Editing an antibody Fv against topoisomerase II

The target is topoisomerase II from Gammaproteobacteria, possibly a single domain of it: MAQCLIFDLNITADQYLRHYQGQVNQVVCSTRDGRRIRFPSSVLQRFVTHDGVMGTFAISFDDNHKLTDIKRMA

The starting antibody Fv, numbered sequentially along each chain, is: VH: QVQLVQSGAEVKKPGASVKVSCKAFGYTFTDYEMHWVRQAPGQGLEWVGWINPRIGITKYAQKFQGRVTMTRDTSISTAYMELSRLRSDDTAVYYCARLDTMRPGLTLSVWGQGTMVTVSS VL: DIQMTQSPSSVSASVGDRVTIACRASQDIDDDLNWYQQRPGKAPQLLIYAADYLESGVPSRFSGSGSGTDFTLTINSLQPEDFATYYCQQYVSTPYTFGGGTKLEIK

Here is the predicted structure of the unmutated complex.
């Protein structure tokens, strides 16, 4: 069953850089409805700026719980 | 058509440096990580590192840390890999590959044609 | 670093044979594993992703399976164009390591 979940990010440029320097490249965060999600930080590539990654996002998973899409909402 | 076109073969002496280019076509260059993978003759694939083309942040495999520098020029959609203090065991084909994230998982789905770098006395 | 071990290092087989290639990770990588095919003198090409999803244009005789640490690539009816080297790759953590490769040769 495919799922679409809404979450907010407020990752500063320094936090983003430190994450890049680690061995594990996963972002762990909470959706607005209280669920925990985990996805590869590489997924954020097109949203990153020199100020970091900020905004509200929608993330979609397929029936096998595999990430299929991420979009900026606001 | 999405493709990556790399610079031509290089012959270098030990101790020199080499800079390989990888020009991207058919997509928004800054939306995808660029990865570099090498392959010594008759050997397997070895991940070298990657660059975030939008902001220039890089990550390298530990064995190359201090000798490799990955850069890019966004105005011409081109990524670069420079390897310094070359040794004979750096002889390999060097590939650039784009990381795709718009499917289940992370995949190196688009590869350049490879650049042969030969290091010999 | 996560080590990826492929076996066998080479296989001799005939057209029409069923071939199985194994890949083992040094730690649990869930299903974060890709398979690549490399023909001589060519760049690698993505074959299978997320352990068992076929890349577009890949014939259905190819299949992938496994999760955790043990993974398998299967070719159900070997064709002449399938003689190549096959690599698994994990993408859980950098460096995104490859297996050592399995060369599939014509018998």
């Amino acid at each position: 069953m495919a799922q679409c979940l809404i979450f907010d990010l407020n990752i500063t440029a320094d936090q983003y850089l430190r994450h890049y320097q680690g061995q594990v490249n996963q972002v762990v965060c909470s959706t607005r409805d209280g669920r925990r999600i985990r996805f590869p930080s590489s997924v954020l590539q097109r949203f990153v700026t020199h100020d970091g990654v900020m905004g509200t996002f929608a993330i979609s998973f397929d029936d096998n719980h595999k990430l299929t899409d991420i979009k900026r909402m606001a | 058509q999405v493709q990556l076109v790399q610079s031509g073969a290089e012959v270098k002496k030990p101790g020199a440096s080499v800079k390989v280019s990888c020009k991207a076509f058919g997509y928004t260059f800054t939306d995808y990580e660029m990865h570099w993978v090498r392959q010594a003759p008759g050997q397997g694939l070895e991940w070298v590192g990657w660059i975030n083309p939008r902001i220039g942040i890089t990550k390298y495999a530990q064995k190359f840390q201090g000798r490799v520098t990955m850069t890019r020029d966004t105005s011409i959609s081109t990524a670069y890999m420079e390897l310094s203090r070359l040794r004979s065991d750096d002889t390999a084909v060097y590939y650039c590959a784009r990381l795709d994230t718009m499917r289940p998982g992370l995949t190196l789905s688009v590869w350049g044609q490879g650049t042969m770098v030969t290091v010999s006395s | 670093d996560i080590q990826m071990t492929q076996s066998p290092s080479s296989v001799s087989a005939s057209v029409g044979d069923r071939v199985t290639i194994a890949c083992r990770a040094s730690q649990d990588i869930d299903d974060d594993l890709n398979w690549y095919q490399q023909r001589p003198g060519k760049a690698p090409q993505l074959l299978i992703y997320a352990a068992d999803y076929l890349e577009s244009g890949v014939p259905s005789r190819f299949s992938g399976s496994g999760s955790g640490t043990d993974f398998t690539l299967t070719i159900n009816s070997l064709q002449p164009e399938d003689f190549a080297t096959y690599y698994c790759q994990q993408y859980v953590s950098t460096p995104y390591t490859f297996g050592g490769g399995t060369k599939l040769e014509i018998k």

All structures and binding outcomes here are computed, not measured.

Problem: Does heavy-chain N52D sacrifice predicted binding strength?

Solution: Yes, a great deal. In CDR-H2, N52 hydrogen-bonds to target Q45 and rests against it, whereas the aspartate candidate cannot be placed reliably on the target. Aspartate keeps the shape but trades a hydrogen-bond donor for a negative charge, which this site probably tolerates poorly. The starting design remains the parent sequence.

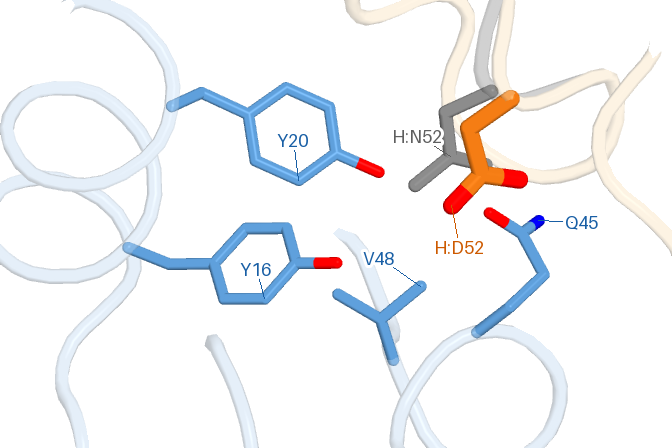
Heavy-chain N52D is overlaid on the parent pose, with the old side chain gray, the new one orange, and target Y16, Y20, Q45 and V48 blue. The close-ups each come from a single predicted structure, whose polar contacts are dashed; the text goes by what most predictions agree on, which may be fewer bonds.

Problem: Does light-chain Y53R leave modelled binding better or worse than the parent sequence?

Solution: Neither; it looks about equal, so the edit is not kept. The CDR-L2 tyrosine hydrogen-bonds to target D62 and N64. Arginine instead forms a salt bridge with D62, while light-chain D32 gains one with target K66. These polar arrangements seem roughly interchangeable.

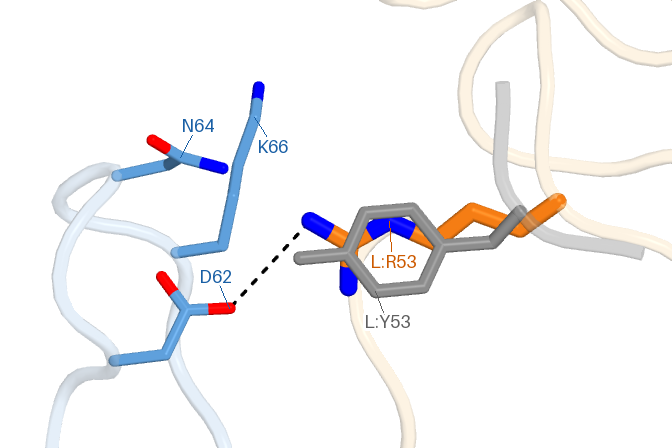
Light-chain Y53R is shown with target D62, N64 and K66.

Problem: What is the binding consequence of heavy-chain W50V?

Solution: Enhanced predicted binding, making this candidate the parent sequence. Valine still touches target Y20 from CDR-H2, as tryptophan does. Heavy-chain M102 gains contact with target D69, although hydrogen bonds disappear between heavy-chain R54 and the target V48 backbone, and between light-chain Y96 and target N25. The smaller side chain may let the surfaces settle more comfortably around Y20.

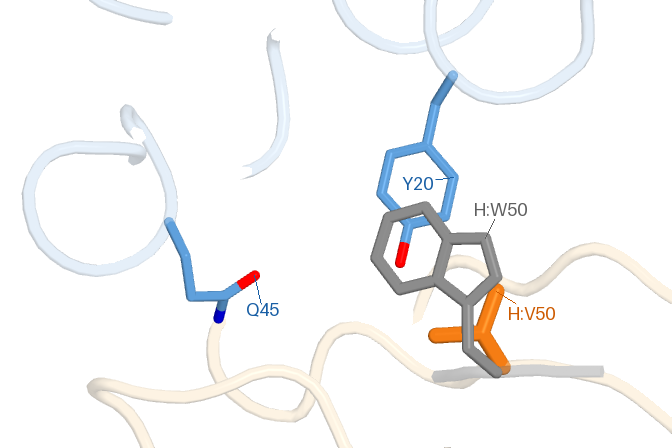
Heavy-chain W50V is shown with target Y20 and Q45.

Problem: Does heavy-chain L106I cost any predicted binding strength?

Solution: Yes, the loss is large, and leucine stays. From CDR-H3 it lies against target P40 and S42, while isoleucine reaches only P40. Heavy-chain N52 and M102 also lose their packing against target Y20 and D69, respectively. Isoleucine is similarly hydrophobic but branches nearer the backbone, which may disturb the loop's fit.

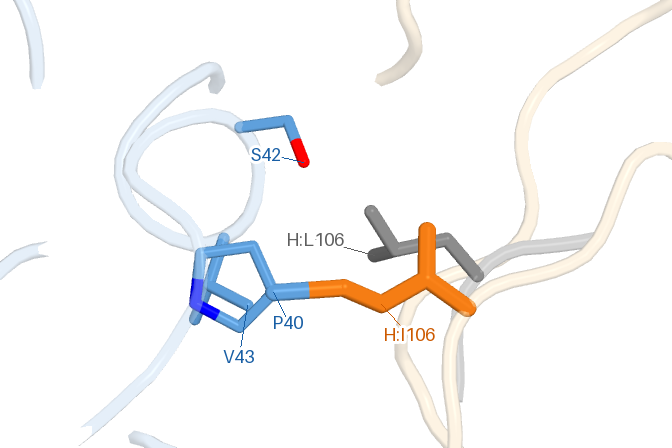
Heavy-chain L106I appears beside target P40, S42 and V43.

Problem: Is heavy-chain V50L expected to bind better or worse than the parent sequence?

Solution: Worse, so valine stays. Leucine still meets target Y20, but heavy-chain E33 loses packing against target S42, heavy-chain I57 leaves target Y16, and heavy-chain K59 loses its hydrogen bond to the target G22 backbone. Since valine beats both leucine and tryptophan, extra bulk here plausibly displaces its neighbours.

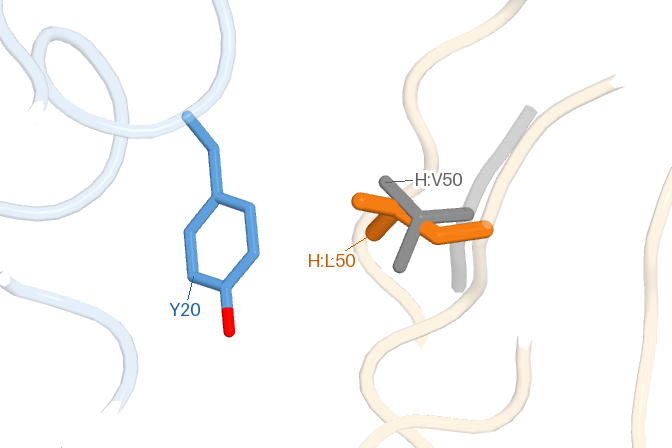
Heavy-chain V50L appears beside target Y20.

Problem: How does light-chain T94N affect binding?

Solution: Predicted binding is reduced, and the edit is dropped. In CDR-L3, T94 hydrogen-bonds to target N25 through both backbone and side chain, whereas asparagine only grazes target Y20, Q23 and N25. New hydrogen bonds from heavy-chain N52 to target Y16 and from heavy-chain K59 to the target Q21 backbone apparently fail to compensate.

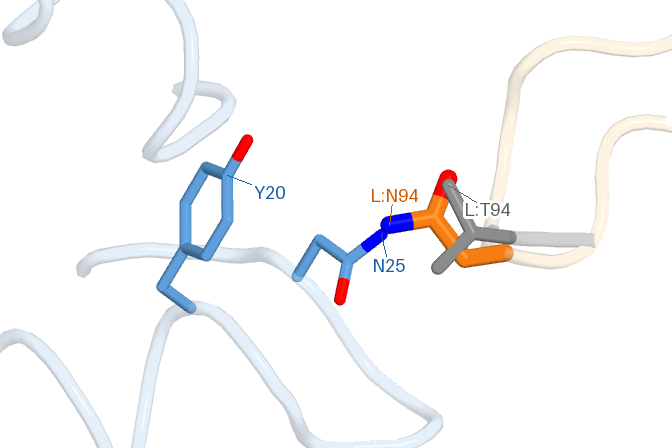
Light-chain T94N is shown with target Y20 and N25.

Problem: Does heavy-chain R54E sacrifice modelled binding strength?

Solution: Yes, severely, so arginine stays. This CDR-H2 residue hydrogen-bonds to the backbone of target Q45 and R46 and lies along R46 and V48. Glutamate retains only the V48 contact, and heavy-chain M102 loses target D69. Glutamate cannot donate hydrogen bonds to backbone carbonyls, which probably matters more than any attraction to the positive R46.

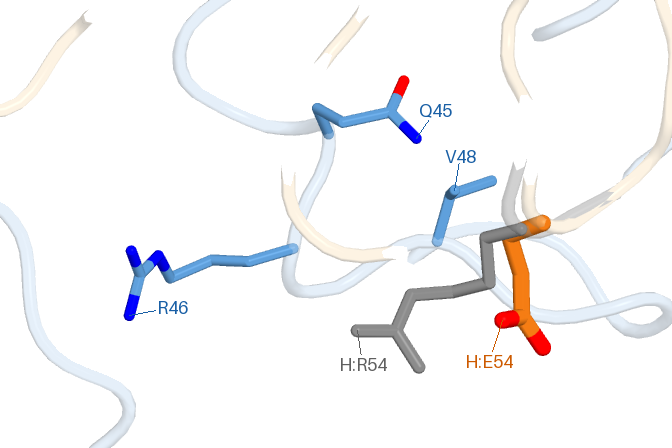
Heavy-chain R54E is drawn with target Q45, R46 and V48.

Problem: Does heavy-chain K59L leave predicted binding better or worse than the parent sequence?

Solution: Worse, and the edit is set aside. The CDR-H2 lysine touches target Q21 and hydrogen-bonds to the G22 backbone. Leucine sits against target Y20 and Q21 but cannot make that bond, suggesting that the charged tip is worth more than the added hydrophobic contact.

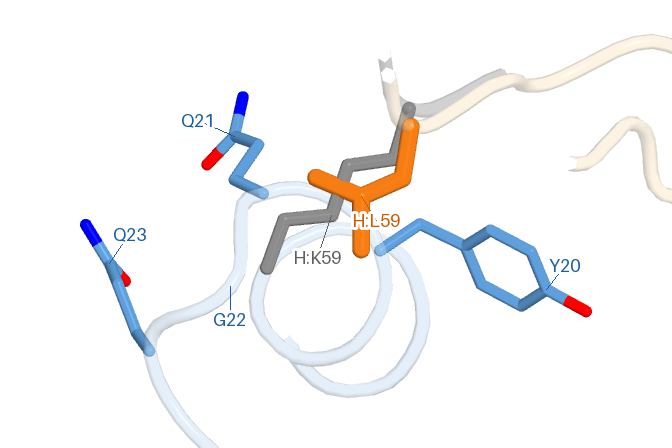
Heavy-chain K59L is drawn with target Y20, Q21, G22 and Q23.

Problem: What does heavy-chain P53L mean for binding?

Solution: Enhanced predicted binding, so the edit joins W50V in the parent sequence. Proline and leucine both merely brush target Q45, while heavy-chain N52 and M102 lose packing against target Q45 and R46, respectively. These contacts do not explain the gain, though removing proline's rigid ring may let CDR-H2 relax.

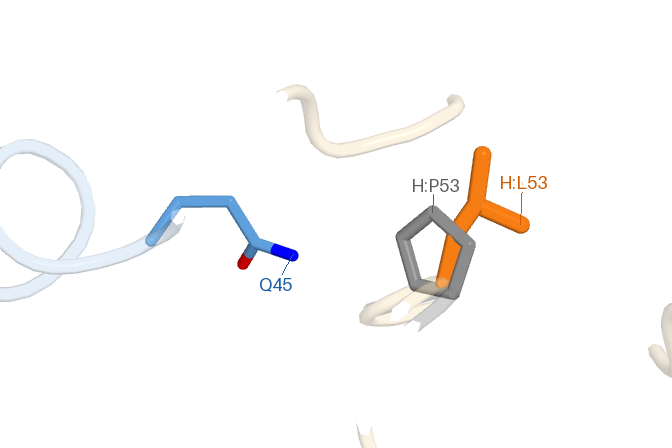
Heavy-chain P53L appears beside target Q45.

Problem: Does heavy-chain T101Q give up binding strength?

Solution: No, predicted strength is preserved, though without a gain the parent sequence stands. Both side chains rest on target S42 and V43 from CDR-H3. Heavy-chain M102 picks up target R46 and heavy-chain L106 picks up target S42, to no evident benefit. The position seems to accept a longer neutral, polar residue.

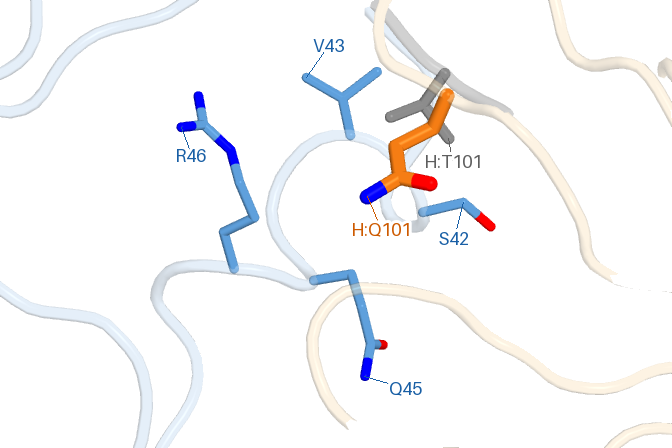
Heavy-chain T101Q is shown with target S42, V43, Q45 and R46.

Problem: Is modelled binding better or worse than the parent sequence with heavy-chain E33D?

Solution: Far worse, so glutamate stays. In CDR-H1, E33 touches target Y20 and S42 and hydrogen-bonds to S42. Aspartate bonds to Y20 instead and lies against Y20 and Q45. Heavy-chain R54 also loses its bond to the target Q45 backbone, and heavy-chain I55 and P104 lose target Y16 and T68, respectively. With the charge unchanged, shorter reach is the likely cause.

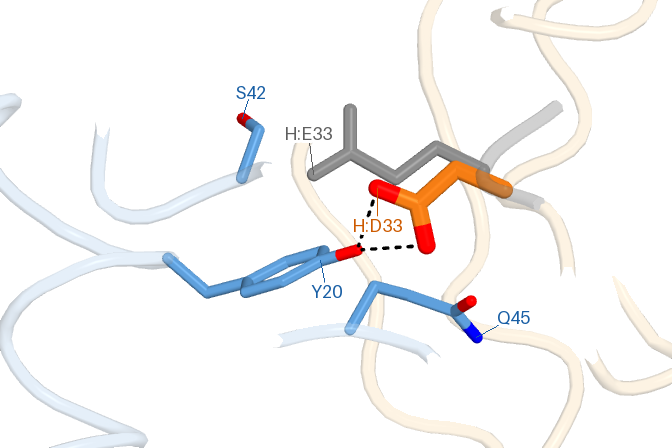
Heavy-chain E33D is drawn with target Y20, S42 and Q45.

Problem: What is the binding consequence of heavy-chain T101F?

Solution: Reduced predicted binding, and threonine stays. Threonine contacts target S42 and V43; phenylalanine keeps V43, gives up S42 and extends to L67, T68 and D69. Heavy-chain L106 gains target S42, but heavy-chain P104 loses target T68. Given that flexible glutamine is tolerated, the bulky, rigid ring may crowd the loop despite touching more of the target.

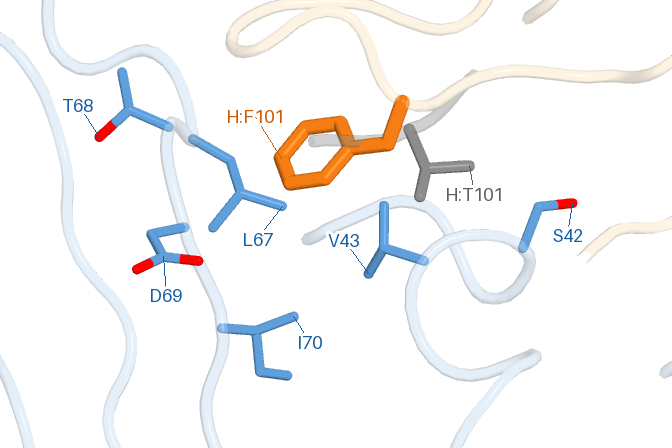
Heavy-chain T101F is shown with target S42, V43, L67, T68, D69 and I70.

Problem: Does heavy-chain D100E sacrifice binding strength?

Solution: No, predicted strength improves, and this candidate becomes the parent sequence. Neither acid makes lasting contact with the target, but nearby heavy-chain M102 regains its packing against target R46. The benefit is probably indirect, perhaps through a change in how CDR-H3 sits.

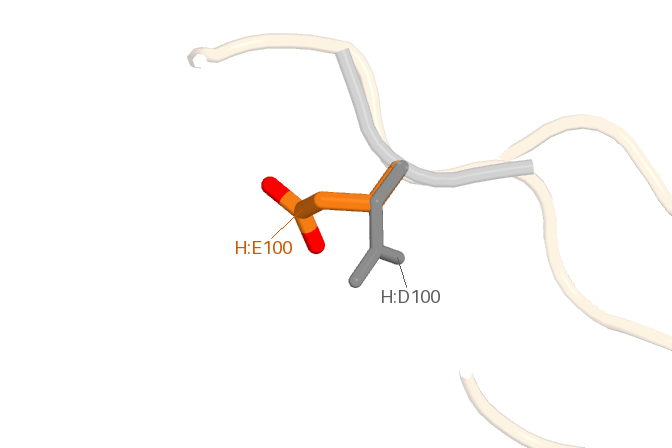
Heavy-chain D100E is shown with no target residue close enough to draw.

Problem: On this parent sequence, does heavy-chain N52D leave predicted binding better or worse?

Solution: Far worse, and asparagine stays. N52 now hydrogen-bonds to target Y20 and Q45 and leans on Y20, while the aspartate candidate again has no dependable binding pose. The same result in both backgrounds supports the idea that this site needs the neutral amide.

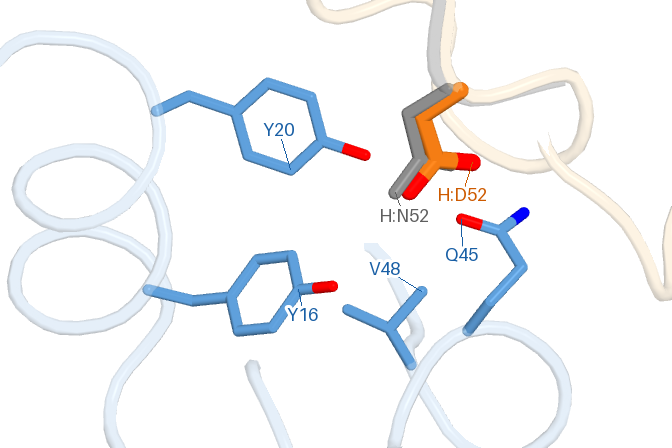
Heavy-chain N52D is overlaid on the parent pose with target Y16, Y20, Q45 and V48.

Problem: How does light-chain V92H affect binding?

Solution: Predicted binding is essentially unaltered, and the edit is not kept. The CDR-L3 valine only skims target N25, and histidine makes no consistent contact, so there seems to be little at stake in this exchange.

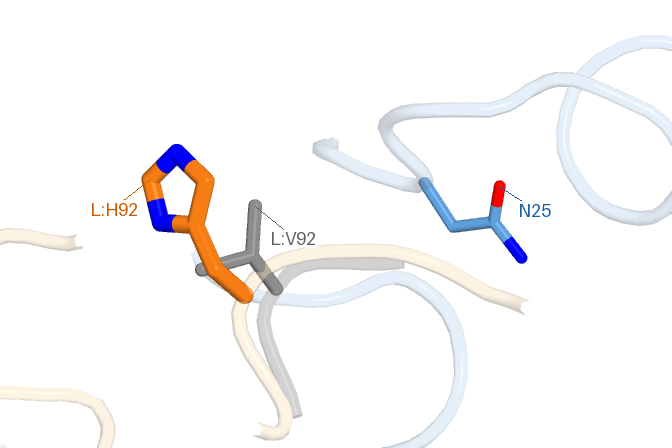
Light-chain V92H appears beside target N25.

The best design overall carries heavy-chain W50V, P53L and D100E. It has a confidently modelled interface and is predicted to bind far better than the starting design.

Its sequence is: VH: QVQLVQSGAEVKKPGASVKVSCKAFGYTFTDYEMHWVRQAPGQGLEWVGVINLRIGITKYAQKFQGRVTMTRDTSISTAYMELSRLRSDDTAVYYCARLETMRPGLTLSVWGQGTMVTVSS VL: DIQMTQSPSSVSASVGDRVTIACRASQDIDDDLNWYQQRPGKAPQLLIYAADYLESGVPSRFSGSGSGTDFTLTINSLQPEDFATYYCQQYVSTPYTFGGGTKLEIK

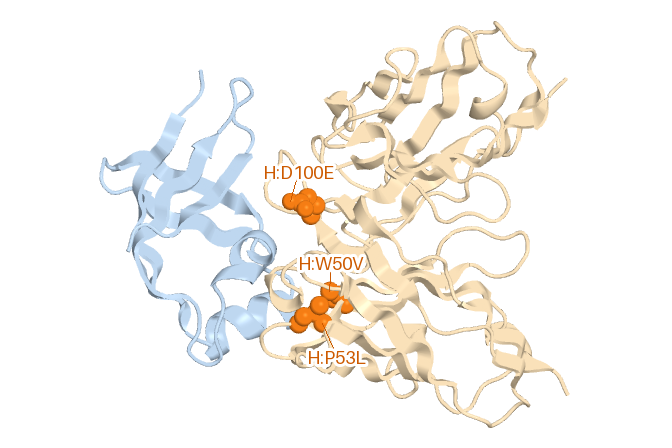
The whole final complex shows the target in pale blue and the binder in pale orange, with side chains that differ from the start as orange spheres.

The predictions favor an interface carried mainly by the heavy chain, with closely fitted polar groups around target Y20, S42 and Q45. That means glutamate's reach at heavy-chain 33, a neutral amide at 52, and arginine at 54 to donate hydrogen bonds to the target backbone. Around them, heavy-chain I55 and I57 supply hydrophobic packing across target Y16, L17, Y20 and V48 to H50, while heavy-chain M102 and P104 cover target V43, R46, K66 and T68 to I70, although no edit tests those packing residues directly.

Side-chain shape also matters. The predictions prefer a small valine at heavy-chain 50, leucine at 106 against target P40, and threonine or glutamine at 101 against target S42 and V43. Leucine at heavy-chain 53 and glutamate at 100 help with little or no direct contact, and lysine beats leucine at 59. On the light chain, D31 pairs with target K66, position 53 accepts tyrosine or arginine facing target D62, and 94 prefers threonine to asparagine.

Above all, the predictions argue against putting an acid at heavy-chain 52 or 54, shortening 33, or moving the branch point at 106. They also disfavor extra bulk at heavy-chain 50 and an aromatic ring at 101.